# Substitutions in a minibinder against Cmr5

The binder covered a helical surface of the CRISPR type III-B/RAMP module-associated protein Cmr5, where aromatic side chains lay among charged and polar ones. All structures and effects reported here were computed by prediction, and none was measured.

Target sequence: MKSETTILKGIEQGRAKFAYDKVMEAKTQLKEKAPNYKQYAKKIPAMIKTNGLGATLVFMGSKAKDKNGNETAYGVLLNHIFEWLKKDSKPLYGDVANLESSTDLPGYVVSLASPQYRAMTLEVLAFVNWVRRFADGMIEGETSDGD

Starting binder, 67 residues: SMEEELKAMKRELRKIMERLIRIFKMLENAGGDDELKEALREQLIEAIEAYLVLIEEIDALEAEIAQ

The predicted pose of the binder on its target:
Amino acid sequence: MKSETTILKGIEQGRAKFAYDKVMEAKTQLKEKAPNYKQYAKKIPAMIKTNGLGATLVFMGSKAKDKNGNETAYGVLLNHIFEWLKKDSKPLYGDVANLESSTDLPGYVVSLASPQYRAMTLEVLAFVNWVRRFADGMIEGETSDGD
Amino acid sequence: SMEEELKAMKRELRKIMERLIRIFKMLENAGGDDELKEALREQLIEAIEAYLVLIEEIDALEAEIAQ
Repeated sequence: MKSETTILKGIEQGRAKFAYDKVMEAKTQLKEKAPNYKQYAKKIPAMIKTNGLGATLVFMGSKAKDKNGNETAYGVLLNHIFEWLKKDSKPLYGDVANLESSTDLPGYVVSLASPQYRAMTLEVLAFVNWVRRFADGMIEGETSDGD
Repeated sequence: SMEEELKAMKRELRKIMERLIRIFKMLENAGGDDELKEALREQLIEAIEAYLVLIEEIDALEAEIAQ
């Protein structure tokens, strides 16, 4: 009982720790564009629920570079999702660690069998929920008119 | 009112988030002090659990207000 509870708390702590670190990285990398990262992290869960994980990742990849070839907030967020999935490496999608780049992730995901796809979808949602929570707490400013 | 209670819960949620951020910053600055790191990790677990419990309570109250 205590061992199972400790393991579950450890998994959640690891997810939260990684999300915190990636939000700090995003602040440093994106600077004045960091509010875009915050805004997009808030939108991603709904996009996944409405359009599915694969379509959402394809969309993020299509927005990953701006016209000058610089990485956008979508690209940075996609990289962070990819990095977490590689670190997490659950048995059902452990070969995700073999991918070379976040640009390979959408193609990998659309090839998954249904149980693997569902497991990865739940993990991305759990991770991005921590990302948006830390982004809201750590990144000041908004890119759109606030409510 | 339920709206006032919801606002109070959201303020508490913000305080827990600030505590989480403080704990992570303290972990970054702990250096090689393993005893301090272990104590901070225990505090982190407690804060994460409190955050998630409060999220569930907020979601429940929002659902009641929407009815």

On binder helix 1, Met17, Leu20, Ile21 and Phe24 covered the region around target Tyr20, Trp130 and Phe134. Helix 2 lay against target Lys9, Glu12, Gln13, Trp130 and Arg133. Each step modified the reference, meaning the best binder so far, and substitutions were carried forward only where stated.

Step 1. p.Arg14Lys changed a residue without steady target contact, and p.Phe24Ala removed a ring lying against target Ala16, Lys17, Tyr20 and Phe134. Predicted binding was greatly impaired. The variant could not be placed reliably, probably through loss of the ring, although neither substitution was tested alone.

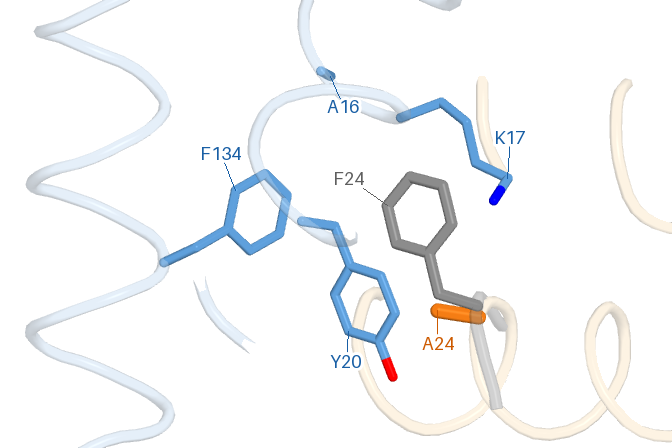
p.Phe24Ala overlaid on the earlier pose, with the old side chain gray, the new orange, and target Ala16, Lys17, Tyr20 and Phe134 blue. Throughout, dashed lines are the polar contacts of just the one model drawn; some don't hold up in repeat predictions, and the text doesn't count them.

Step 2. p.Glu28Asn replaced an acid hydrogen-bonded to target Tyr20 and close to Asp21, while p.Ile48Glu replaced a contact with target Gln13 and Trp130. Modelling indicated greatly improved binding, and both were carried forward. In a shifted pose, Asn28 hydrogen-bonded to target Lys17 and Asp21, whereas Glu48 only grazed target Trp130. Relief of repulsion between acids was a plausible cause, though not an isolated one.

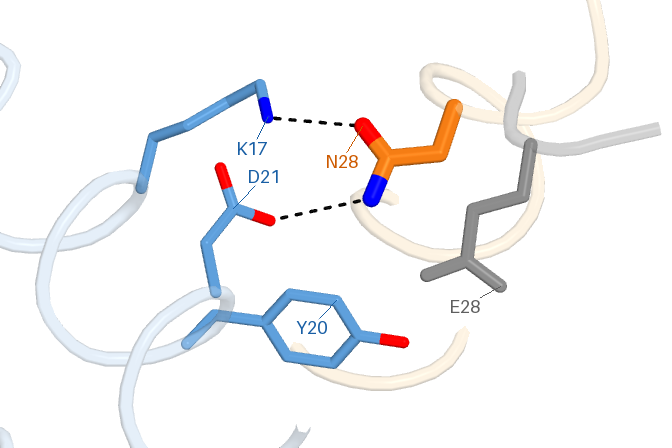
p.Glu28Asn with target Lys17, Tyr20 and Asp21.

Step 3. p.Leu13Val and p.Ile55Arg altered residues that met target Arg133, firmly and lightly respectively. The pair was expected to lower affinity sharply. Val13 lost its contact, and Arg55 barely reached that arginine. Shortened reach, like-charge repulsion or both may have been responsible.

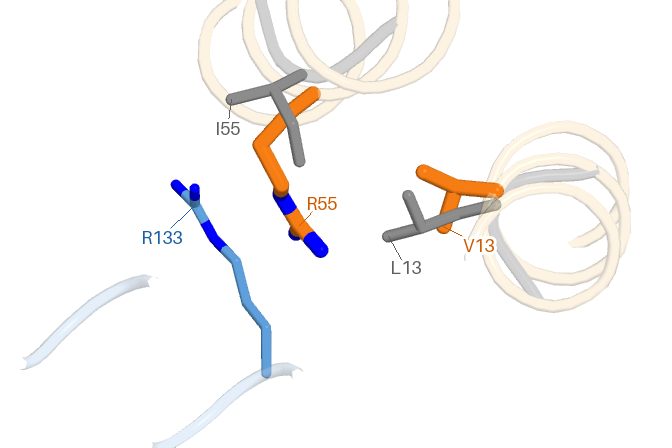
p.Ile55Arg and p.Leu13Val with target Arg133, the old binder overlaid on the new pose.

Step 4. p.Phe24Trp enlarged the ring beside target Ala16, Lys17, Tyr20 and Phe134, and p.Arg41Val shortened a side chain resting on target Leu8 and Ile11. The variant was predicted to associate far less readily than the reference. No dependable pose emerged, so crowding by the indole could not be distinguished from loss of the arginine.

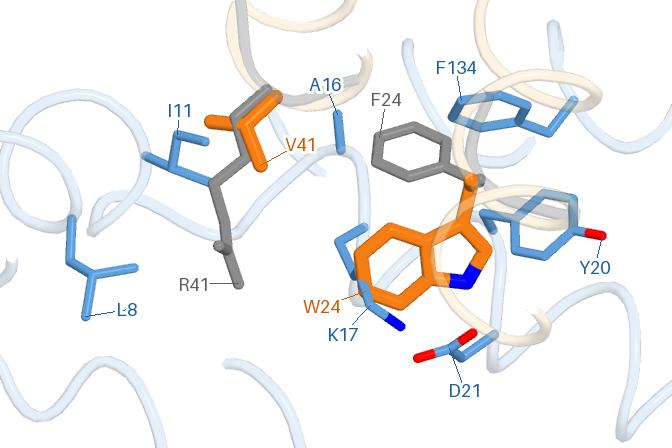
p.Phe24Trp and p.Arg41Val overlaid on the earlier pose, near target Leu8, Ile11, Tyr20 and Phe134.

Step 5. p.Leu13Gln and p.Arg41Phe replaced, respectively, contacts with target Arg133 and with target Leu8 and Ile11. Computed binding was severely impaired. The pose moved, Gln13 held no steady contact, Phe41 only brushed target Gln13, and binder Tyr51 lost its hydrogen bond to target Arg133. Neither replacement appeared to reproduce its predecessor's packing.

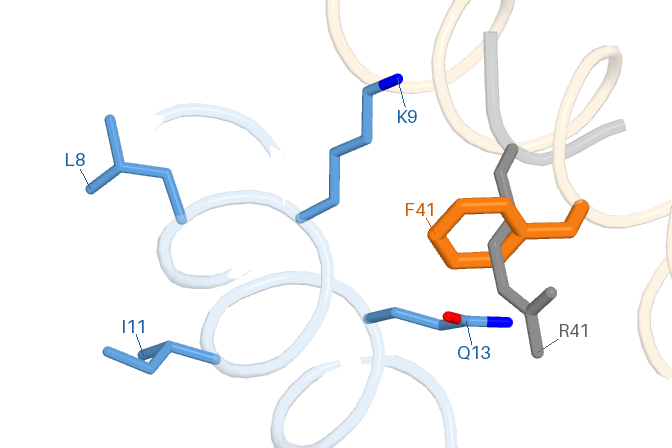
p.Arg41Phe with target Leu8, Lys9, Ile11 and Gln13.

Step 6. p.Ile45Asp replaced a side chain in marginal contact with target Ile11. The model returned impaired binding. Asp45 found no steady partner in this setting, so its charge may have incurred an uncompensated desolvation cost.

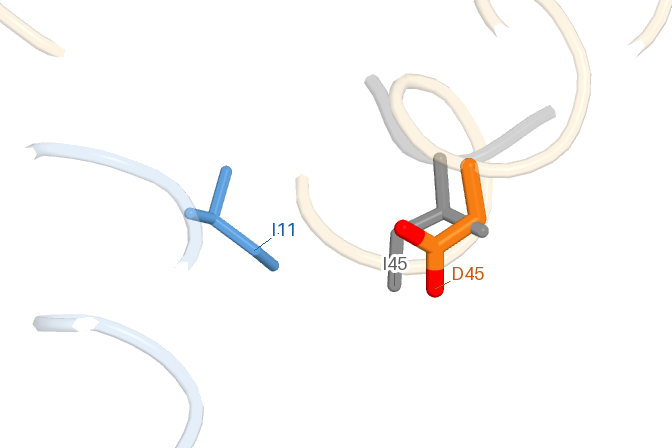
p.Ile45Asp with target Ile11.

Step 7. p.Ile21Met altered a contact with target Tyr20, Phe134, Gly137 and Met138, and p.Arg41Ile one with target Leu8 and Ile11. Together they were expected to reduce affinity greatly. Met21 kept the same partners while Ile41 disengaged, which suggested position 41 as the cause without excluding a poorer methionine fit.

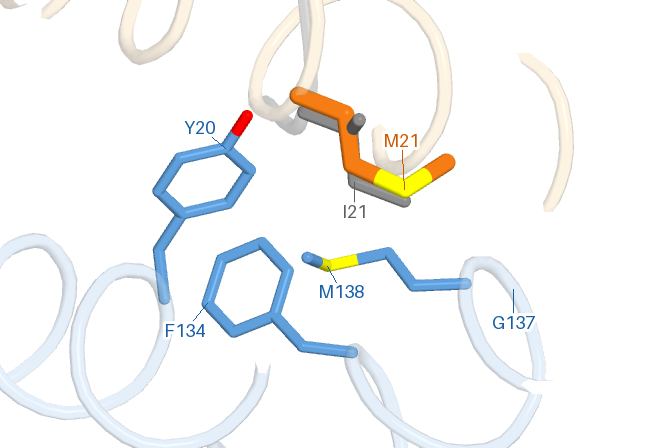
p.Ile21Met with target Tyr20, Phe134, Gly137 and Met138.

Step 8. p.Arg14Tyr and p.Glu48Arg changed residues that grazed target Asp136 and Trp130 respectively, while p.Arg41Val changed the contact with target Leu8 and Ile11. The variant was modelled as associating far less readily. Its placement was uncertain, leaving no contacts to explain the result.

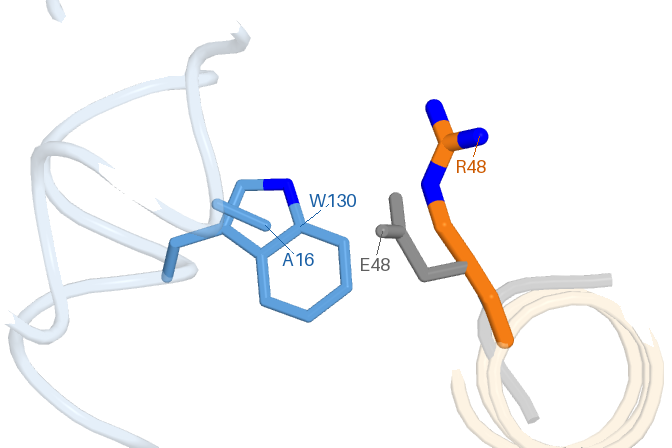
p.Glu48Arg with target Ala16 and Trp130.

Step 9. p.Leu13Val, p.Leu44Val and p.Glu48Met replaced residues touching target Arg133, Ile11 and, faintly, Trp130, in that order. Predicted binding was impaired. The pose shifted, Val44 met target Gln13, and Met48 lay against target Glu12, Gln13, Ala16 and Trp130. Val13 scarcely reached target Arg133, and the added packing apparently failed to offset the shorter side chains or the displacement.

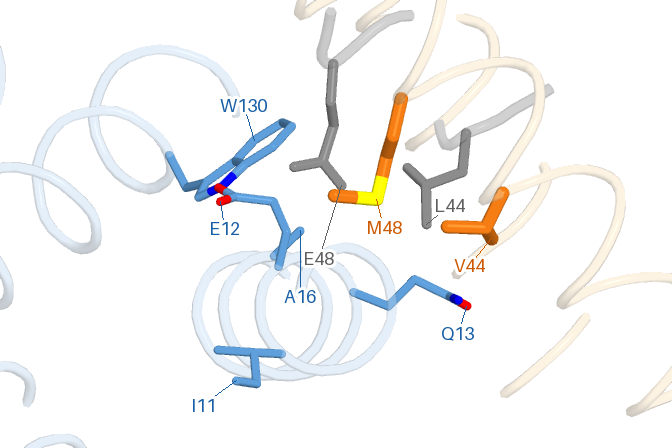
p.Glu48Met and p.Leu44Val with target Ile11, Glu12, Gln13, Ala16 and Trp130.

Step 10. p.Glu48Phe put a ring where glutamate had skimmed target Trp130. The calculation gave greatly impaired binding. Phe48 contacted target Lys9, Glu12, Gln13 and Trp130, but the pose changed and binder Leu44 left target Ile11. The rigid ring may have been too bulky for the helices to seat well.

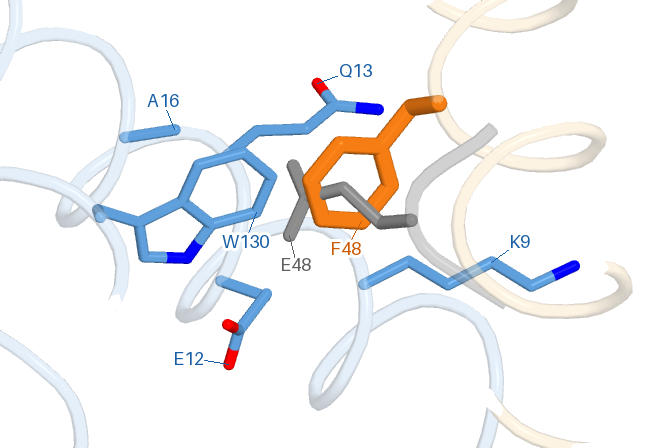
p.Glu48Phe with target Lys9, Glu12, Gln13, Ala16 and Trp130.

Step 11. p.Leu20Gln replaced a leucine against target Trp130 and Phe134, and p.Tyr51Ile a tyrosine that touched target Trp130 and hydrogen-bonded to Arg133. The pair was expected to weaken affinity markedly. Gln20 retained only target Phe134, and Ile51 only target Trp130. A polar amide probably suited the aromatic patch poorly, although its effect was not isolated.

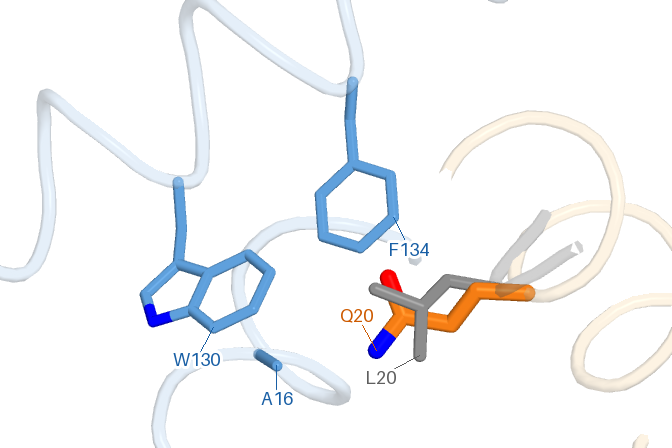
p.Leu20Gln with target Ala16, Trp130 and Phe134.

Step 12. p.Ile23Leu changed a residue with no steady target contact. The variant was predicted to associate more readily and became the reference. Leu23 also stayed off the target, but binder Leu27 now reached target Lys17. The benefit was presumably indirect, perhaps through leucine's greater helix propensity or altered internal packing.

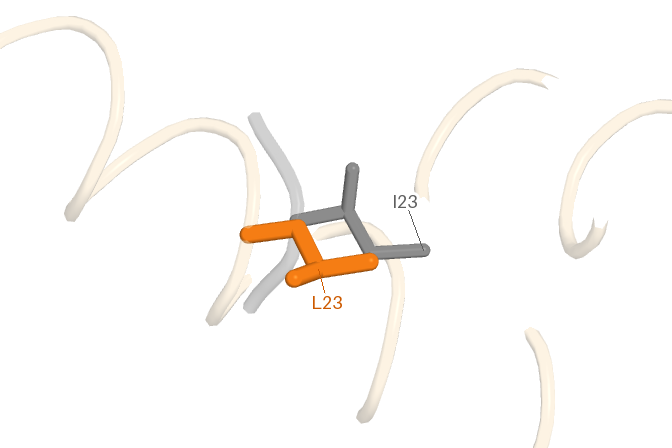
p.Ile23Leu, with no target residue near enough to draw.

Step 13. p.Tyr51Thr removed the ring that lay on target Trp130 and Arg133 and hydrogen-bonded to the latter. Modelled binding was essentially unchanged. Thr51 kept only the tryptophan contact. New packing elsewhere, including binder Ile21 on target Tyr20 and binder Arg41 on target Ile11, may have compensated.

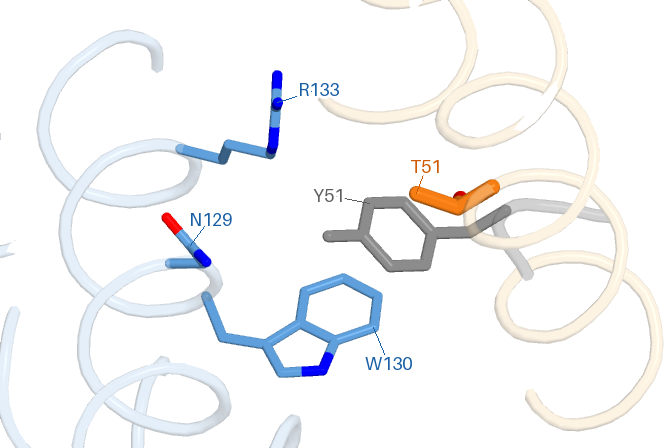
p.Tyr51Thr with target Asn129, Trp130 and Arg133.

Step 14. p.Leu20Ile moved the branch point of a side chain contacting target Trp130 and Phe134. The prediction was for greatly impaired binding. Ile20 lost the tryptophan, and binder Tyr51 lost its hydrogen bond to target Arg133. Because the isomers are similarly hydrophobic, shape was the likely cause.

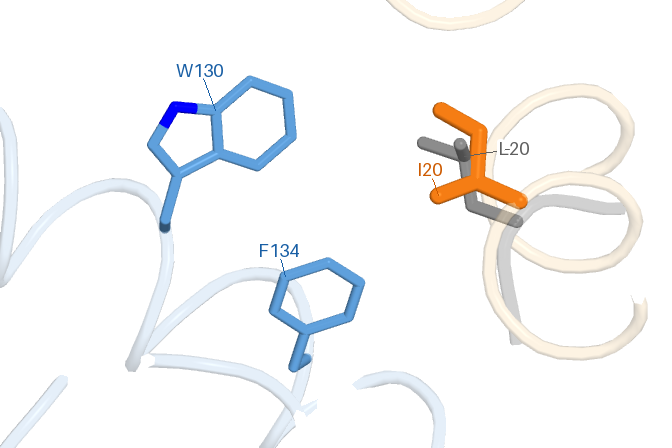
p.Leu20Ile with target Trp130 and Phe134.

Step 15. p.Ile45Asp, p.Glu48Ile and p.Ile55Glu were combined. Ile45 had no steady partner, Glu48 grazed target Glu12, Ala16 and Trp130, and Ile55 grazed target Arg133. The set was expected to raise affinity and was carried forward. Asp45 touched target Lys9 and hydrogen-bonded to target Gln13, the restored Ile48 packed against target Gln13 and Trp130, and Glu55 formed salt bridges with target Arg132 and Arg133. Charge pairing and renewed packing plausibly both contributed. Asp45 had been unfavorable alone in step 6, so it either depended on context or was outweighed here.

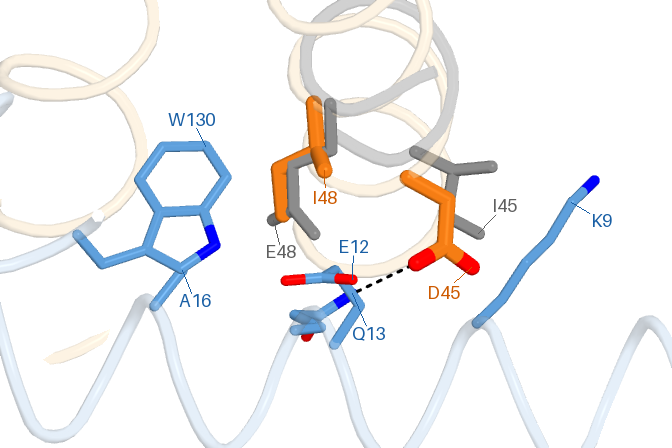
p.Glu48Ile and p.Ile45Asp with target Lys9, Glu12, Gln13, Ala16 and Trp130.

Step 16. p.Glu49Lys reversed a charge in slight contact with target Lys9. The variant was computed to associate about as readily as the reference. Lys49 made no steady contact, and target Gln13 lost its packing with binder Leu44 and its hydrogen bond to binder Asp45. These interactions apparently contributed little.

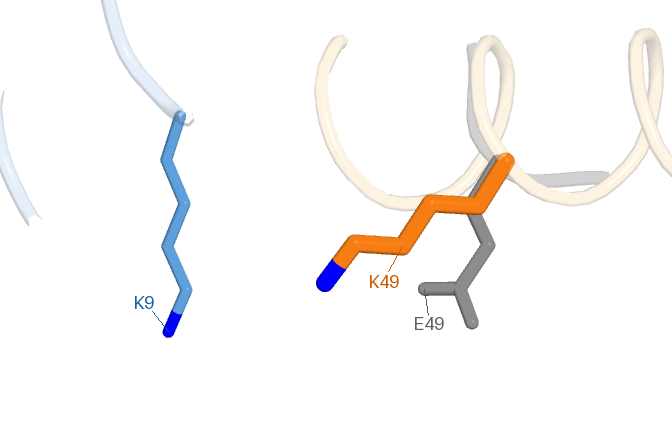
p.Glu49Lys with target Lys9.

Step 17. p.Asp45Ser replaced the partner of target Lys9 and Gln13, and p.Tyr51Glu the ring on target Arg133. Predicted binding was severely impaired, and no reliable pose was obtained. Since threonine had been tolerated at position 51, the new charge there or the loss of Asp45 seemed likelier causes than removal of the ring.

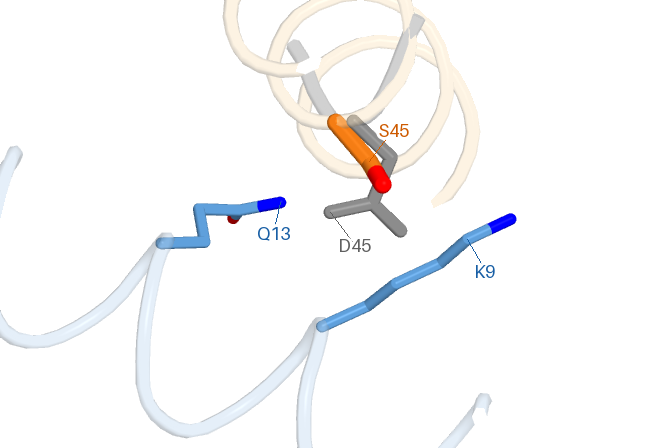
p.Asp45Ser overlaid on the earlier pose, with target Lys9 and Gln13.

Step 18. p.Ile48Leu reshaped a side chain against target Gln13 and Trp130. Modelling showed essentially unaltered binding. Leu48 kept both partners and added target Ala16, suggesting that this site accommodated either isomer.

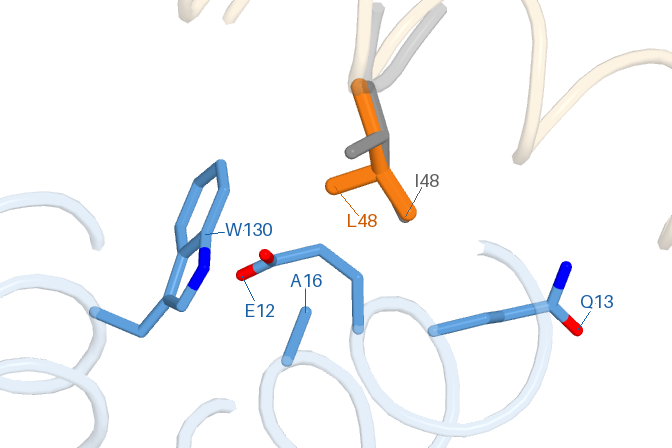
p.Ile48Leu with target Glu12, Gln13, Ala16 and Trp130.

Step 19. p.Ile21Val trimmed a residue touching target Phe134, Gly137 and Met138. It was expected to leave affinity about intact. Val21 lost the glycine but kept both large hydrophobic partners, which probably mattered more.

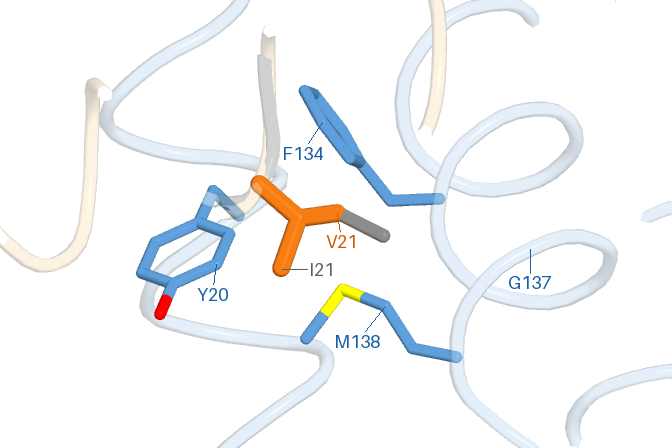
p.Ile21Val with target Tyr20, Phe134, Gly137 and Met138.

The best design was that of step 15, which differed from the start by p.Ile23Leu, p.Glu28Asn, p.Ile45Asp and p.Ile55Glu. Its interface was confidently modelled, and its predicted binding was far better than that of the starting binder.

Final sequence: SMEEELKAMKRELRKIMERLIRLFKMLNNAGGDDELKEALREQLDEAIEAYLVLEEEIDALEAEIAQ

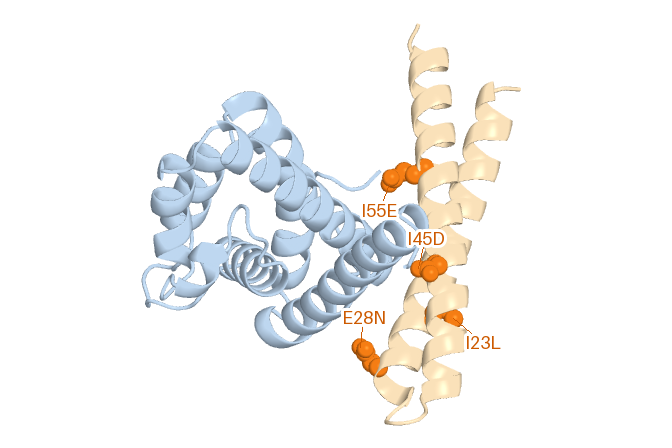
The final complex, with the target pale blue, the binder pale orange and side chains differing from the start as orange spheres.

Overall, the predictions favored closely fitted hydrophobic side chains over target Trp130 and Phe134. Binder Met17, Leu20, Ile21 and Phe24 formed this core, with the clearest evidence for leucine at 20 and with valine tolerated at 21. Isoleucine or leucine suited position 48, and leucine at 23 helped from outside the interface. Around the core, the favored design placed Asn28 by target Lys17 and Asp21, Asp45 by target Lys9 and Gln13, and Glu55 by target Arg132 and Arg133, although each was adopted only in combination.

Binder positions 49 and 51 accepted lysine and threonine respectively, whereas every variant replacing Leu13, Phe24 or Arg41 fared worse, always alongside other substitutions. The predictions argued against isoleucine at 20, phenylalanine at 48 and an unpartnered aspartate at 45 and, less directly, against like charges facing target Asp21 or Arg133.